The target is a DUF2294 domain-containing protein from Bacillales.

Target sequence: MDIIENQTETKKLLAHLYNDISIDLFGGGTTLLKVSFLESESLITMQARHKKAPRSNALEEAAPELKQQVDFRLSQLYKQRMKQRLEEDFHWEIESLFRDYDGPTQTAFTNIKLR

Starting antibody Fv, numbered sequentially along each chain: VH: EVQLVESGGGLVQPGGSLRLSCAASGFTVRTSIMNWVRQAPGKGLEWVGEILRLLGKLTTHYAESVKGRFTISRDDSKNSLYLQMNSLKTEDTAVYYCARIDKRLFGIPSHRDGHDPWGQGTTVTVSS VL: DIVMTQTPLSLSVTPGQPASISCKSSQSLVNSDGYNLLNWVLQKPGQSPQRLIYEASNRASGVPDRFSGSGSGTDFTLKISRVEAEDVGVYYCMQDYSLITFGQGTKLEIK

Co-folded model of the target and the binder:
């Protein structure tokens, strides 16, 4: 018997991976992760809710341009770590990975374009 | 250019040992599902074993015909794959190929175009 | 181990005519997501093997559309609609549902 995870079990593993990276970079995980496998589109999507940290609000009020630069850099670090883990641990061949977070709705999207 | 080159084949007596090497270029062994497959003279293909990383753990699986006698390993710094063959038998006589053979893992095929790079093989002859 | 049984083991075909190869597995190759984990591999004379079909019916990149795969569960078929001289070689079914196993091979020759 092979140790091959199906899509349902894989969503659980992705939730663990997502939270590991998110706690390290953003100080918190998510309680709501939605994963879609869109193989005909060569696409996997992950949608999550993240509460803002109180210090993030203060920084946005005091120095909005600095807040924007920090958010951008954290998104780049997230993309680098997620891509590395997916390639090494899941053996997925990834063409590109996109990540964005919308503060007002506290919503994050990760889009994974498969090769 | 994706390329796999096997080496280390030769003539060995029954009960002997031999170590095969496979050098990869054009892709990274560390993120790949690597396999050994053999073909006895005039016979079909027989899978020998695989090595891959599963959830942070380097994992190997073997065909029953070689389990306990053969060991697959890899050296990520040299981008290379190895097959240690012990207690060799005459039925182990074959051309040995290394290959990246992708399969569906974690709900997604690891390569979507269906191309599997194979080496040209190295010959192992086990006889008195 | 999952046993893969091919028929016929040898096939002689006039150029332009169709060919069909059957593969049966000792157990179902359908995974829990509904994919049939059966592949067809061609080894041309003097060459390393190459995958033609994956997941029962998907052609690998660059494979001509005269090759088609079908079947599910335990019964699978590879068809070549019009055999050409370049199609000569040995065809294997290969399962990757579990630890990889190959069928015995079907040698295709031009008559």
């Amino acid at each position: 018997m092979d140790i091959i995870e199906n899509q349902t079990e894989t969503k659980k593993l992705l939730a663990h991976l997502y939270n590991d990276i998110s706690i390290d970079l953003f100080g918190g995980g998510t309680t709501l992760l939605k994963v879609s496998f869109l193989e005909s589109e060569s696409l996997i999507t992950m949608q999550a809710r993240h509460k803002k940290a109180p210090r993030s609000n203060a920084l946005e009020e005091a120095a909005p341009e600095l807040k924007q630069q920090v958010d951008f850099r954290l998104s780049q670090l997230y993309k680098q770590r997620m891509k590395q883990r997916l390639e090494e641990d899941f053996h997925w061949e990834i063409e590109s990975l996109f990540r964005d977070y919308d503060g007002p709705t506290q919503t994050a999207f990760t889009n994974i374009k498969l090769r | 250019e994706v390329q796999l080159v096997e080496s280390g084949g030769g003539l060995v007596q029954p009960g002997g040992s031999l170590r095969l090497s496979c050098a990869a270029s054009g892709f990274t062994v560390r993120t790949s599902i690597m396999n050994w497959v053999r073909q006895a003279p005039g016979k079909g293909l027989e899978w020998v074993g695989e090595i891959l990383r599963l959830l942070g753990k380097l994992t190997t699986h073997y065909a029953e015909s070689v389990k306990g006698r053969f060991t697959i390993s890899r050296d990520d710094s040299k981008n290379s794959l190895y097959l240690q063959m012990n207690s060799l038998k005459t039925e182990d006589t074959a051309v040995y190929y290394c290959a990246r053979i992708d399969k569906r893992l974690f709900g997604i095929p690891s390569h979507r175009d269906g191309h599997d790079p194979w080496g040209q093989g190295t010959t192992v002859t086990v006889s008195s | 181990d999952i046993v893969m049984t091919q028929t016929p083991l040898s096939l002689s075909v006039t150029p332009g005519q169709p060919a069909s190869i059957s593969c049966k597995s000792s157990q179902s190759l359908v995974n829990s997501d509904g994919y049939n984990l059966l592949n067809w591999v061609l080894q041309k004379p003097g060459q390393s093997p190459q995958r033609l079909i994956y997941e029962a019916s998907n052609r690998a990149s660059g494979v001509p559309d005269r090759f088609s795969g079908s079947g599910s569960g335990t019964d699978f078929t590879l068809k070549i609609s019009r055999v050409e001289a370049e199609d000569v070689g040995v065809y294997y079914c290969m399962q990757d549902y579990s630890l990889i196993t190959f069928g015995q091979g079907t040698k295709l020759e031009i008559k």

Every structure and every effect on binding described here comes from computational prediction, and none has been measured.

How does heavy R53→L + light Y35→M compare with the starting design, which serves as the first template?

Result: The mutant underperforms in silico and is set aside. Heavy R53, in CDR-H2, forms salt bridges with target E88 and D89, while light Y35, in CDR-L1, hydrogen-bonds to target E39. The mutant cannot be placed reliably on the target, plausibly because nonpolar side chains cannot serve these acidic partners.

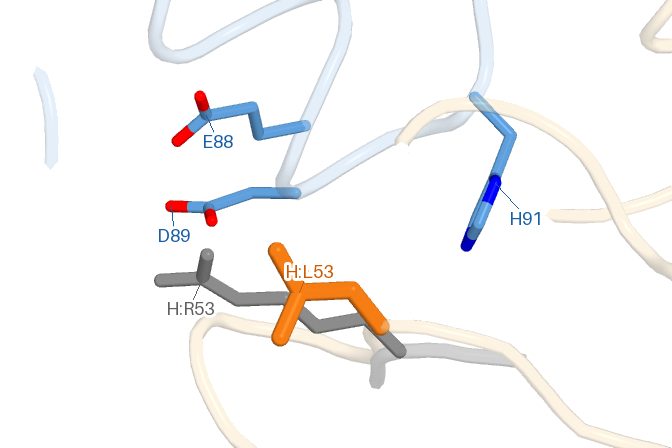
Heavy R53→L beside target E88, D89 and H91, with the old side chain gray, the new one orange and target residues blue. Each close-up shows one of several predicted models, with close polar atoms joined by dashes; the description keeps to bonds found in a majority of the models.

What follows from heavy P109→K + heavy H111→K in CDR-H3?

Result: Predicted affinity is about the same, and the template stays. Heavy K109 only grazes target E39, as proline does. Heavy 111 trades a hydrogen bond to target E93 for a backbone one with target R115, which may help offset losses elsewhere, including the bond from light Y35 to target E39.

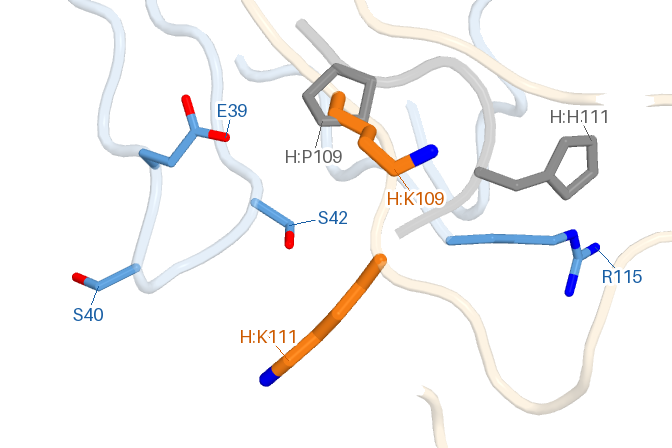
Heavy P109→K + heavy H111→K near target E39, S42 and R115, with the old binder overlaid on the new pose.

How does heavy I108→F + heavy S110→T fare in the same loop?

Result: It scores level with the template and is not kept. Heavy F108 fills the same largely hydrophobic patch as isoleucine, including target F37, I44, W92 and L114, and heavy T110 still rests against target H91. The patch seems to accept a ring without rewarding it.

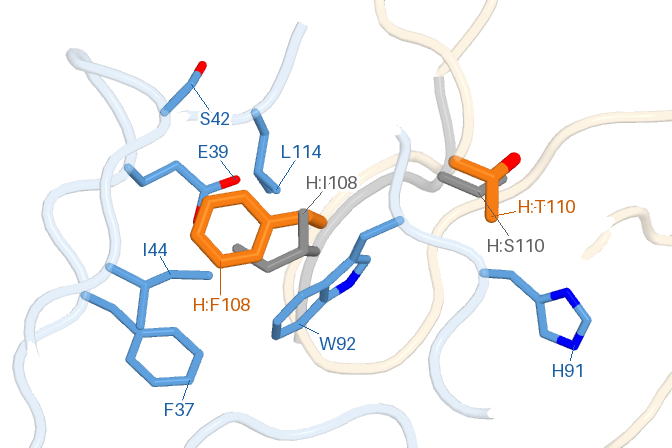
Heavy I108→F + heavy S110→T among target F37, I44, H91, W92 and L114.

What does heavy R30→N + heavy L54→V do?

Result: The modelled interaction gets weaker, so the template stands. Heavy R30, in CDR-H1, forms a salt bridge with target E88, whereas heavy L54, in CDR-H2, only brushes target I3 and D89. Losing the positive charge is a plausible cause, but the mutant's placement is uncertain and neither swap is tested alone.

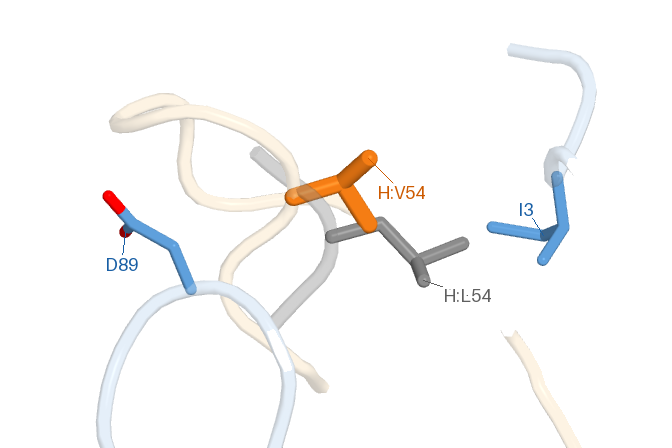
Heavy L54→V near target I3 and D89.

What happens when CDR-H3 neighbors trade side chains in heavy K103→R + heavy R104→K?

Result: Predicted affinity is lower, and both swaps are dropped. Heavy K103 has no consistent target partner, but heavy R104 pairs with target E39. No dependable arrangement emerges for the mutant. Since net charge is preserved, arginine's reach and hydrogen-bonding geometry may matter at heavy 104.

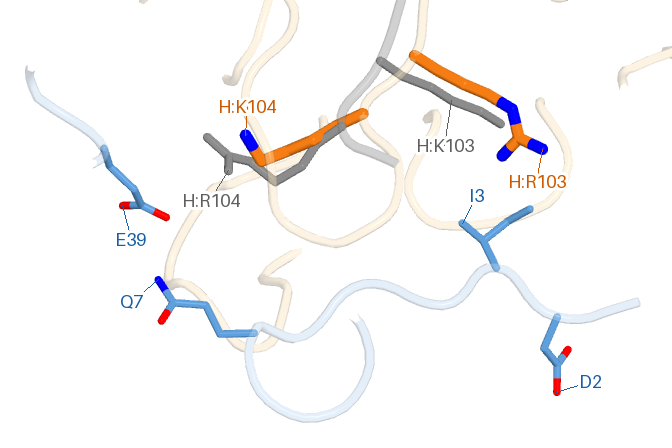
Heavy K103→R + heavy R104→K with target D2, I3, Q7 and E39.

Where does heavy L54→E + heavy R112→F rank?

Result: It scores far below the template and is discarded. Heavy L54 lightly touches target I3 and D89, and heavy R112, in CDR-H3, skims target E39, S42, L114 and R115. The mutant's structure is uncertain, but adding an acid and removing a base near acidic target residues could be electrostatically unfavorable.

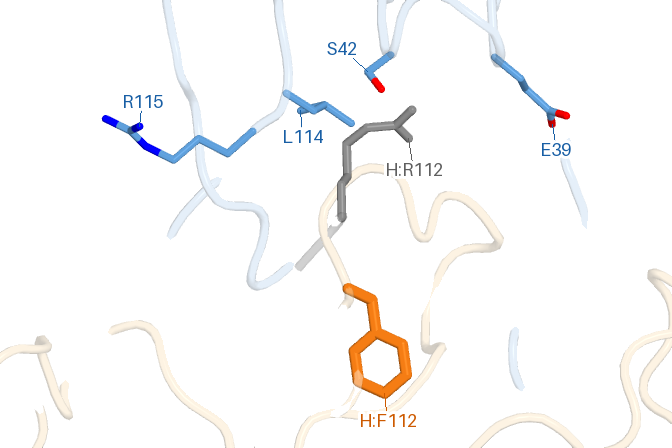
Heavy R112→F beside target E39, S42, L114 and R115.

What is the effect of heavy T28→K + heavy L54→M?

Result: The mutant outperforms in silico and becomes the template. Heavy M54 settles against target I4, where leucine has only glancing contacts nearby. Heavy F106 also gains target I4, though some contacts with target E5 and N6 disappear. Heavy 28, in CDR-H1, has no regular partner before or after. Methionine's flexible, nonpolar reach may help, as may the added positive charge.

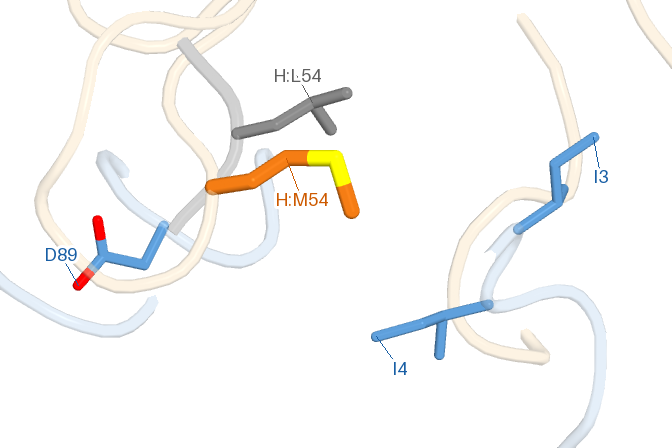
Heavy L54→M with target I3, I4 and D89.

How does CDR-H3 respond to heavy F106→T + heavy G107→N?

Result: This mutant is expected to be a much weaker binder and is not adopted. Heavy F106 nestles among target I4, T10, L13, F90 and W92, and the backbone of heavy G107 hydrogen-bonds to target Q7. No trustworthy complex is predicted after the swaps. Lost packing could contribute, as could crowding a loop that needs glycine's flexibility.

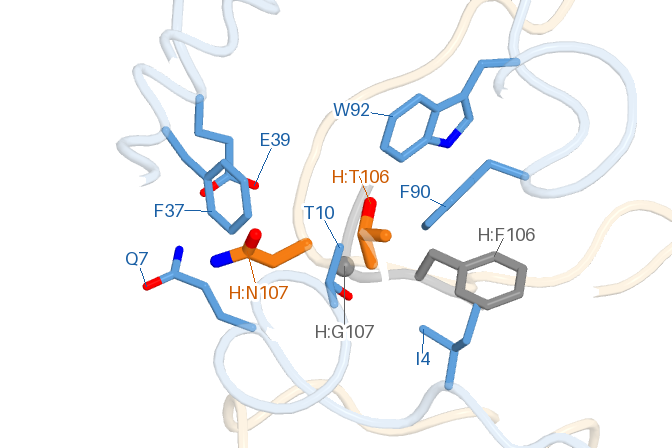
Heavy F106→T + heavy G107→N amid target I4, Q7, T10, F90 and W92.

What comes of heavy D102→R + light S98→P?

Result: Predicted affinity is higher, and both swaps enter the template. In CDR-H3, heavy D102 lacks a steady partner, whereas arginine forms a salt bridge with target E93. In CDR-L3, light P98 lies against target I3, which serine merely skims. Heavy M54 also reaches target I3. Charge pairing and nonpolar packing are both plausible contributors.

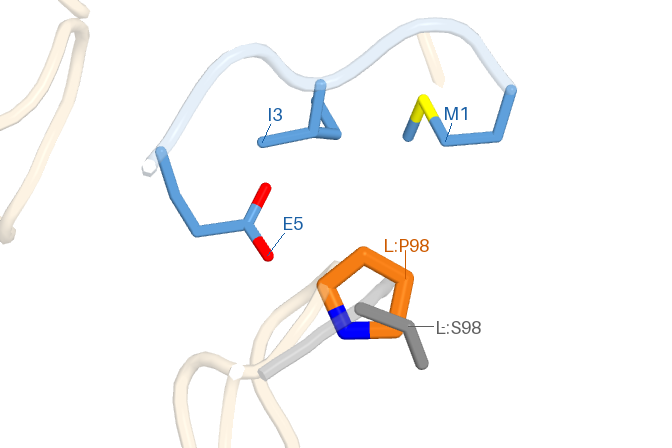
Light S98→P near target M1, I3 and E5.

How does heavy T31→S + light D33→S compare?

Result: The modelled interaction is essentially unchanged, so the template remains. Heavy S31 keeps threonine's contact with target E87 and backbone hydrogen bond to target H91, but loses target E88. In CDR-L1, light S33 gives up aspartate's hold on target N6 and the Q7 backbone. New packing of heavy R112 against target S42 and L114 may compensate.

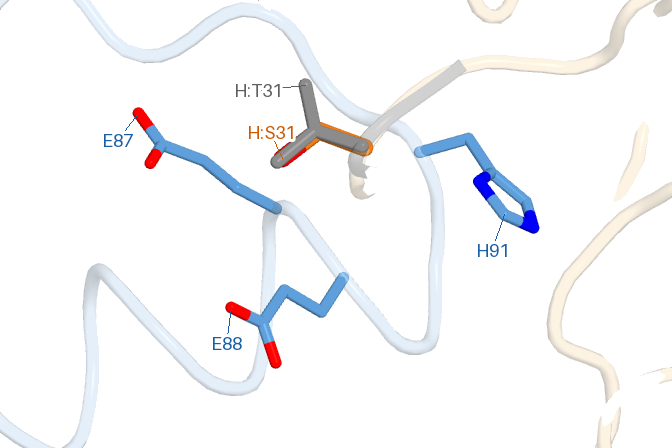
Heavy T31→S beside target E87, E88 and H91.

What happens with heavy G107→T + light D33→Y?

Result: The mutant underperforms by a wide margin in silico and is dropped. In the template, heavy G107 makes backbone hydrogen bonds with target E5 and Q7, while light D33 engages target N6 and Q7. Larger side chains may obstruct this close approach, although the mutant's placement is too uncertain to show it.

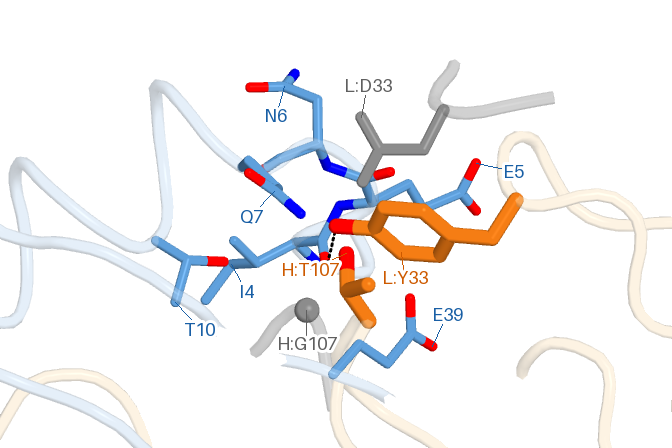
Heavy G107→T + light D33→Y with target E5, N6, Q7 and T10.

What does light N31→D + light L37→G do in CDR-L1?

Result: It scores below the template, which is retained. Light N31 leans on target E5, and aspartate loses that contact, perhaps through charge repulsion. Light 37 has no persistent target contact in either form, but glycine could loosen the loop. The hydrogen bond from light Y35 to target E39 also disappears.

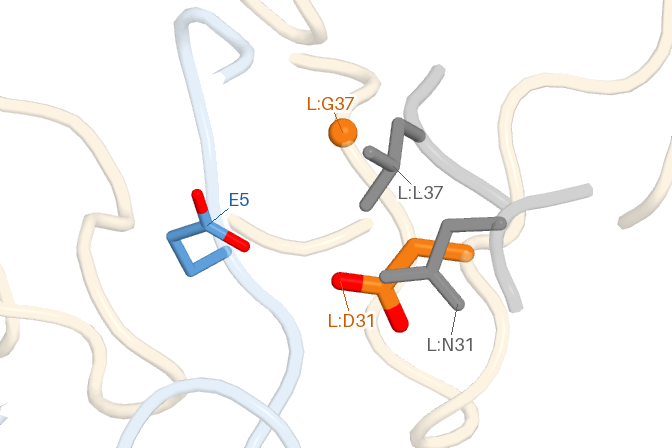
Light N31→D + light L37→G with target E5.

How does heavy L105→V + light D33→Y fare?

Result: Predicted affinity is far lower, and neither swap is kept. The antibody shifts on the target, with heavy 105 in CDR-H3 moving from target I3 to target F90, H91 and W92. Light Y33 still meets target N6 but loses the bond to the Q7 backbone. Salt bridges from heavy R102 to target E93 and heavy R104 to target E39 vanish, which probably outweighs the new packing.

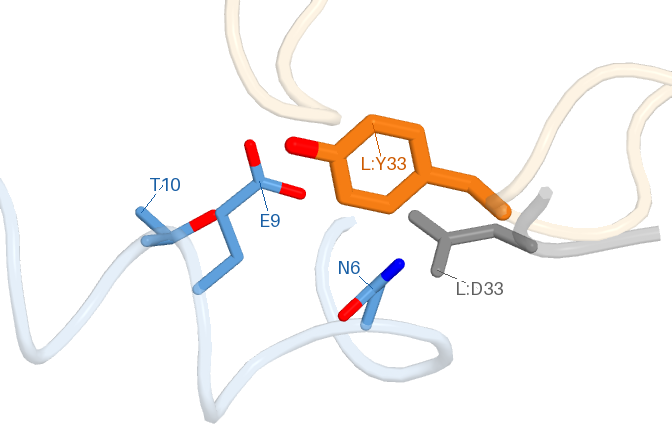
Light D33→Y near target N6, E9 and T10, with the old binder overlaid on the new pose.

What follows from heavy D113→N + heavy H115→D in CDR-H3?

Result: The modelled interaction gets stronger, making this mutant the template. Neither position consistently touches the target before or after, so direct contacts do not explain the gain. The loop may settle differently: heavy R112 now lies against target S42 and L114, and heavy F106 exchanges packing with target T10 and W92 for a backbone hydrogen bond to W92. Heavy R102 loses its salt bridge.

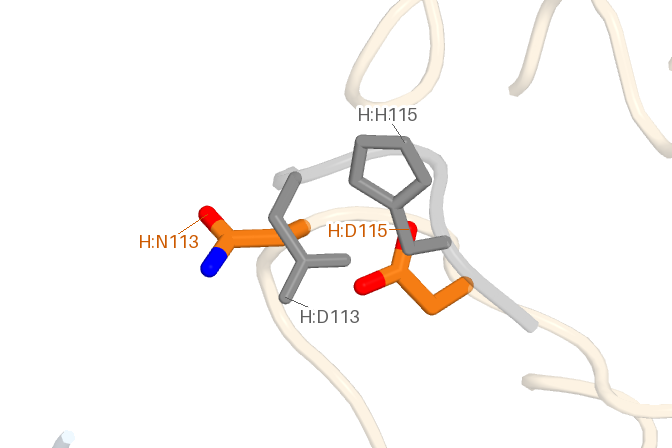
Heavy D113→N + heavy H115→D, with no target residue close enough to be drawn.

Where does heavy R30→K + heavy F106→N rank?

Result: It performs about as well as the template in silico and is not carried forward. Heavy K30 preserves the salt bridge with target E88. Heavy N106 loses target L13 but stays against target F90 and adds hydrogen bonds to the backbones of target I4 and F90. Polar bonds apparently can replace the ring's packing, which casts more suspicion on the glycine swap in heavy F106→T + heavy G107→N.

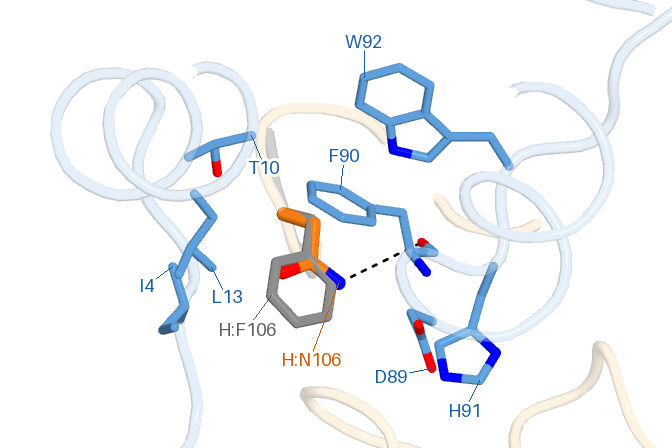
Heavy F106→N among target I4, L13, F90 and W92.

What is the effect of heavy M54→K + light Y97→W?

Result: The mutant is expected to be a weaker binder, and the template holds. Heavy M54 only skirts target I3 and D89 in this template, while lysine meets target D2. In CDR-L3, light W97 touches and hydrogen-bonds to target E5, where tyrosine has no stable contact. These gains do not explain the decline, but lost backbone bonds from heavy F106 to target W92 and heavy G107 to target T10 might.

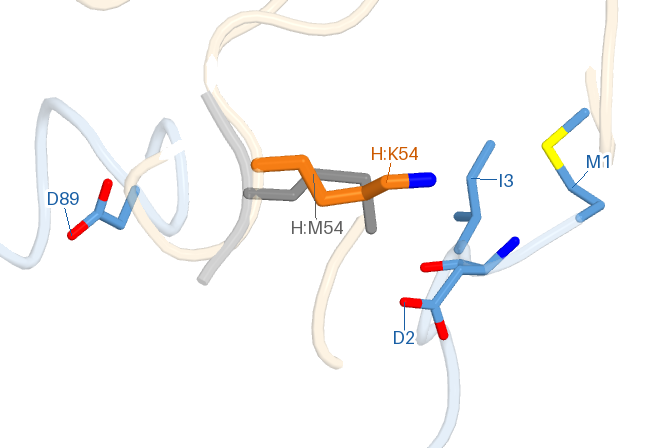
Heavy M54→K near target M1, D2, I3 and D89.

What comes of heavy L55→Y + light D33→N?

Result: The modelled interaction gets much weaker, and the swaps are discarded. Heavy Y55, in CDR-H2, contacts target L13 as leucine does. Light N33 leaves target N6 and Q7 for the backbone of target E5. Heavy F106 and G107 again lose their bonds to target W92 and T10, and new salt bridges to target E93 apparently do not compensate. Tyrosine's bulk or asparagine's redirected bonding could be responsible.

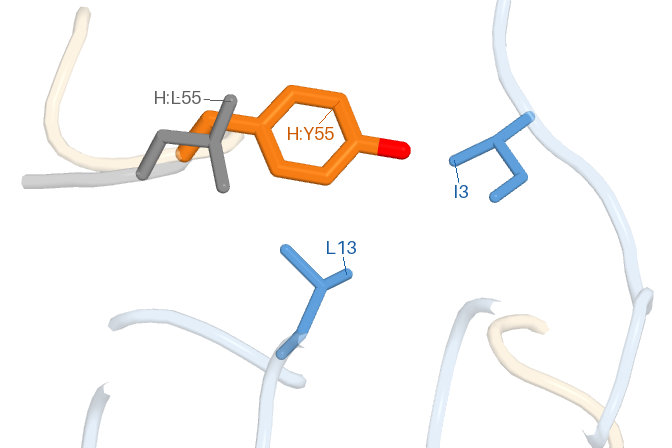
Heavy L55→Y beside target I3 and L13.

The best design overall carries heavy T28→K + heavy L54→M + heavy D102→R + heavy D113→N + heavy H115→D + light S98→P. Its predicted affinity is far higher than the starting design's, and its interface is modelled with confidence.

Final sequence: VH: EVQLVESGGGLVQPGGSLRLSCAASGFKVRTSIMNWVRQAPGKGLEWVGEILRMLGKLTTHYAESVKGRFTISRDDSKNSLYLQMNSLKTEDTAVYYCARIRKRLFGIPSHRNGDDPWGQGTTVTVSS VL: DIVMTQTPLSLSVTPGQPASISCKSSQSLVNSDGYNLLNWVLQKPGQSPQRLIYEASNRASGVPDRFSGSGSGTDFTLKISRVEAEDVGVYYCMQDYPLITFGQGTKLEIK

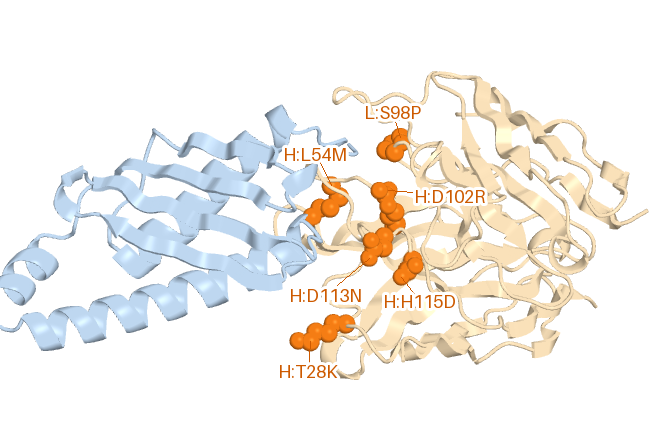
The whole final complex, with the target pale blue, the binder pale orange and side chains that differ from the start as orange spheres.

Against this target, the predictions favor positive side chains facing acidic ones: arginine or lysine at heavy 30 for target E88, arginine at heavy 53 for target E88 and D89, and arginine at heavy 104 for target E39. They also favor nonpolar packing, with isoleucine or phenylalanine at heavy 108 against target F37, I44, W92 and L114, leucine at heavy 55 against target L13, and heavy I33 and L52 against target H91.

Hydrogen bonds complete the modelled interface, linking heavy H111 to target E93, heavy R112 to target S42, and light S32 and D33 to target N6 and Q7. Glycine is favored at heavy 107, while heavy 106 accepts phenylalanine or asparagine. The retained swaps lie outside the main final contacts, so they may act through loop shape or overall charge, and their paired introduction leaves individual credit open.

The predictions argue against removing the salt-bridging charges, adding a side chain at heavy 107, or placing a charge at heavy 54 or an acid at light 31. Tyrosine and asparagine at light 33 also accompany large predicted losses, though serine is tolerated. Each warning rests on paired swaps, but together they suggest that a new contact is worth little if it unsettles the fit of CDR-H3.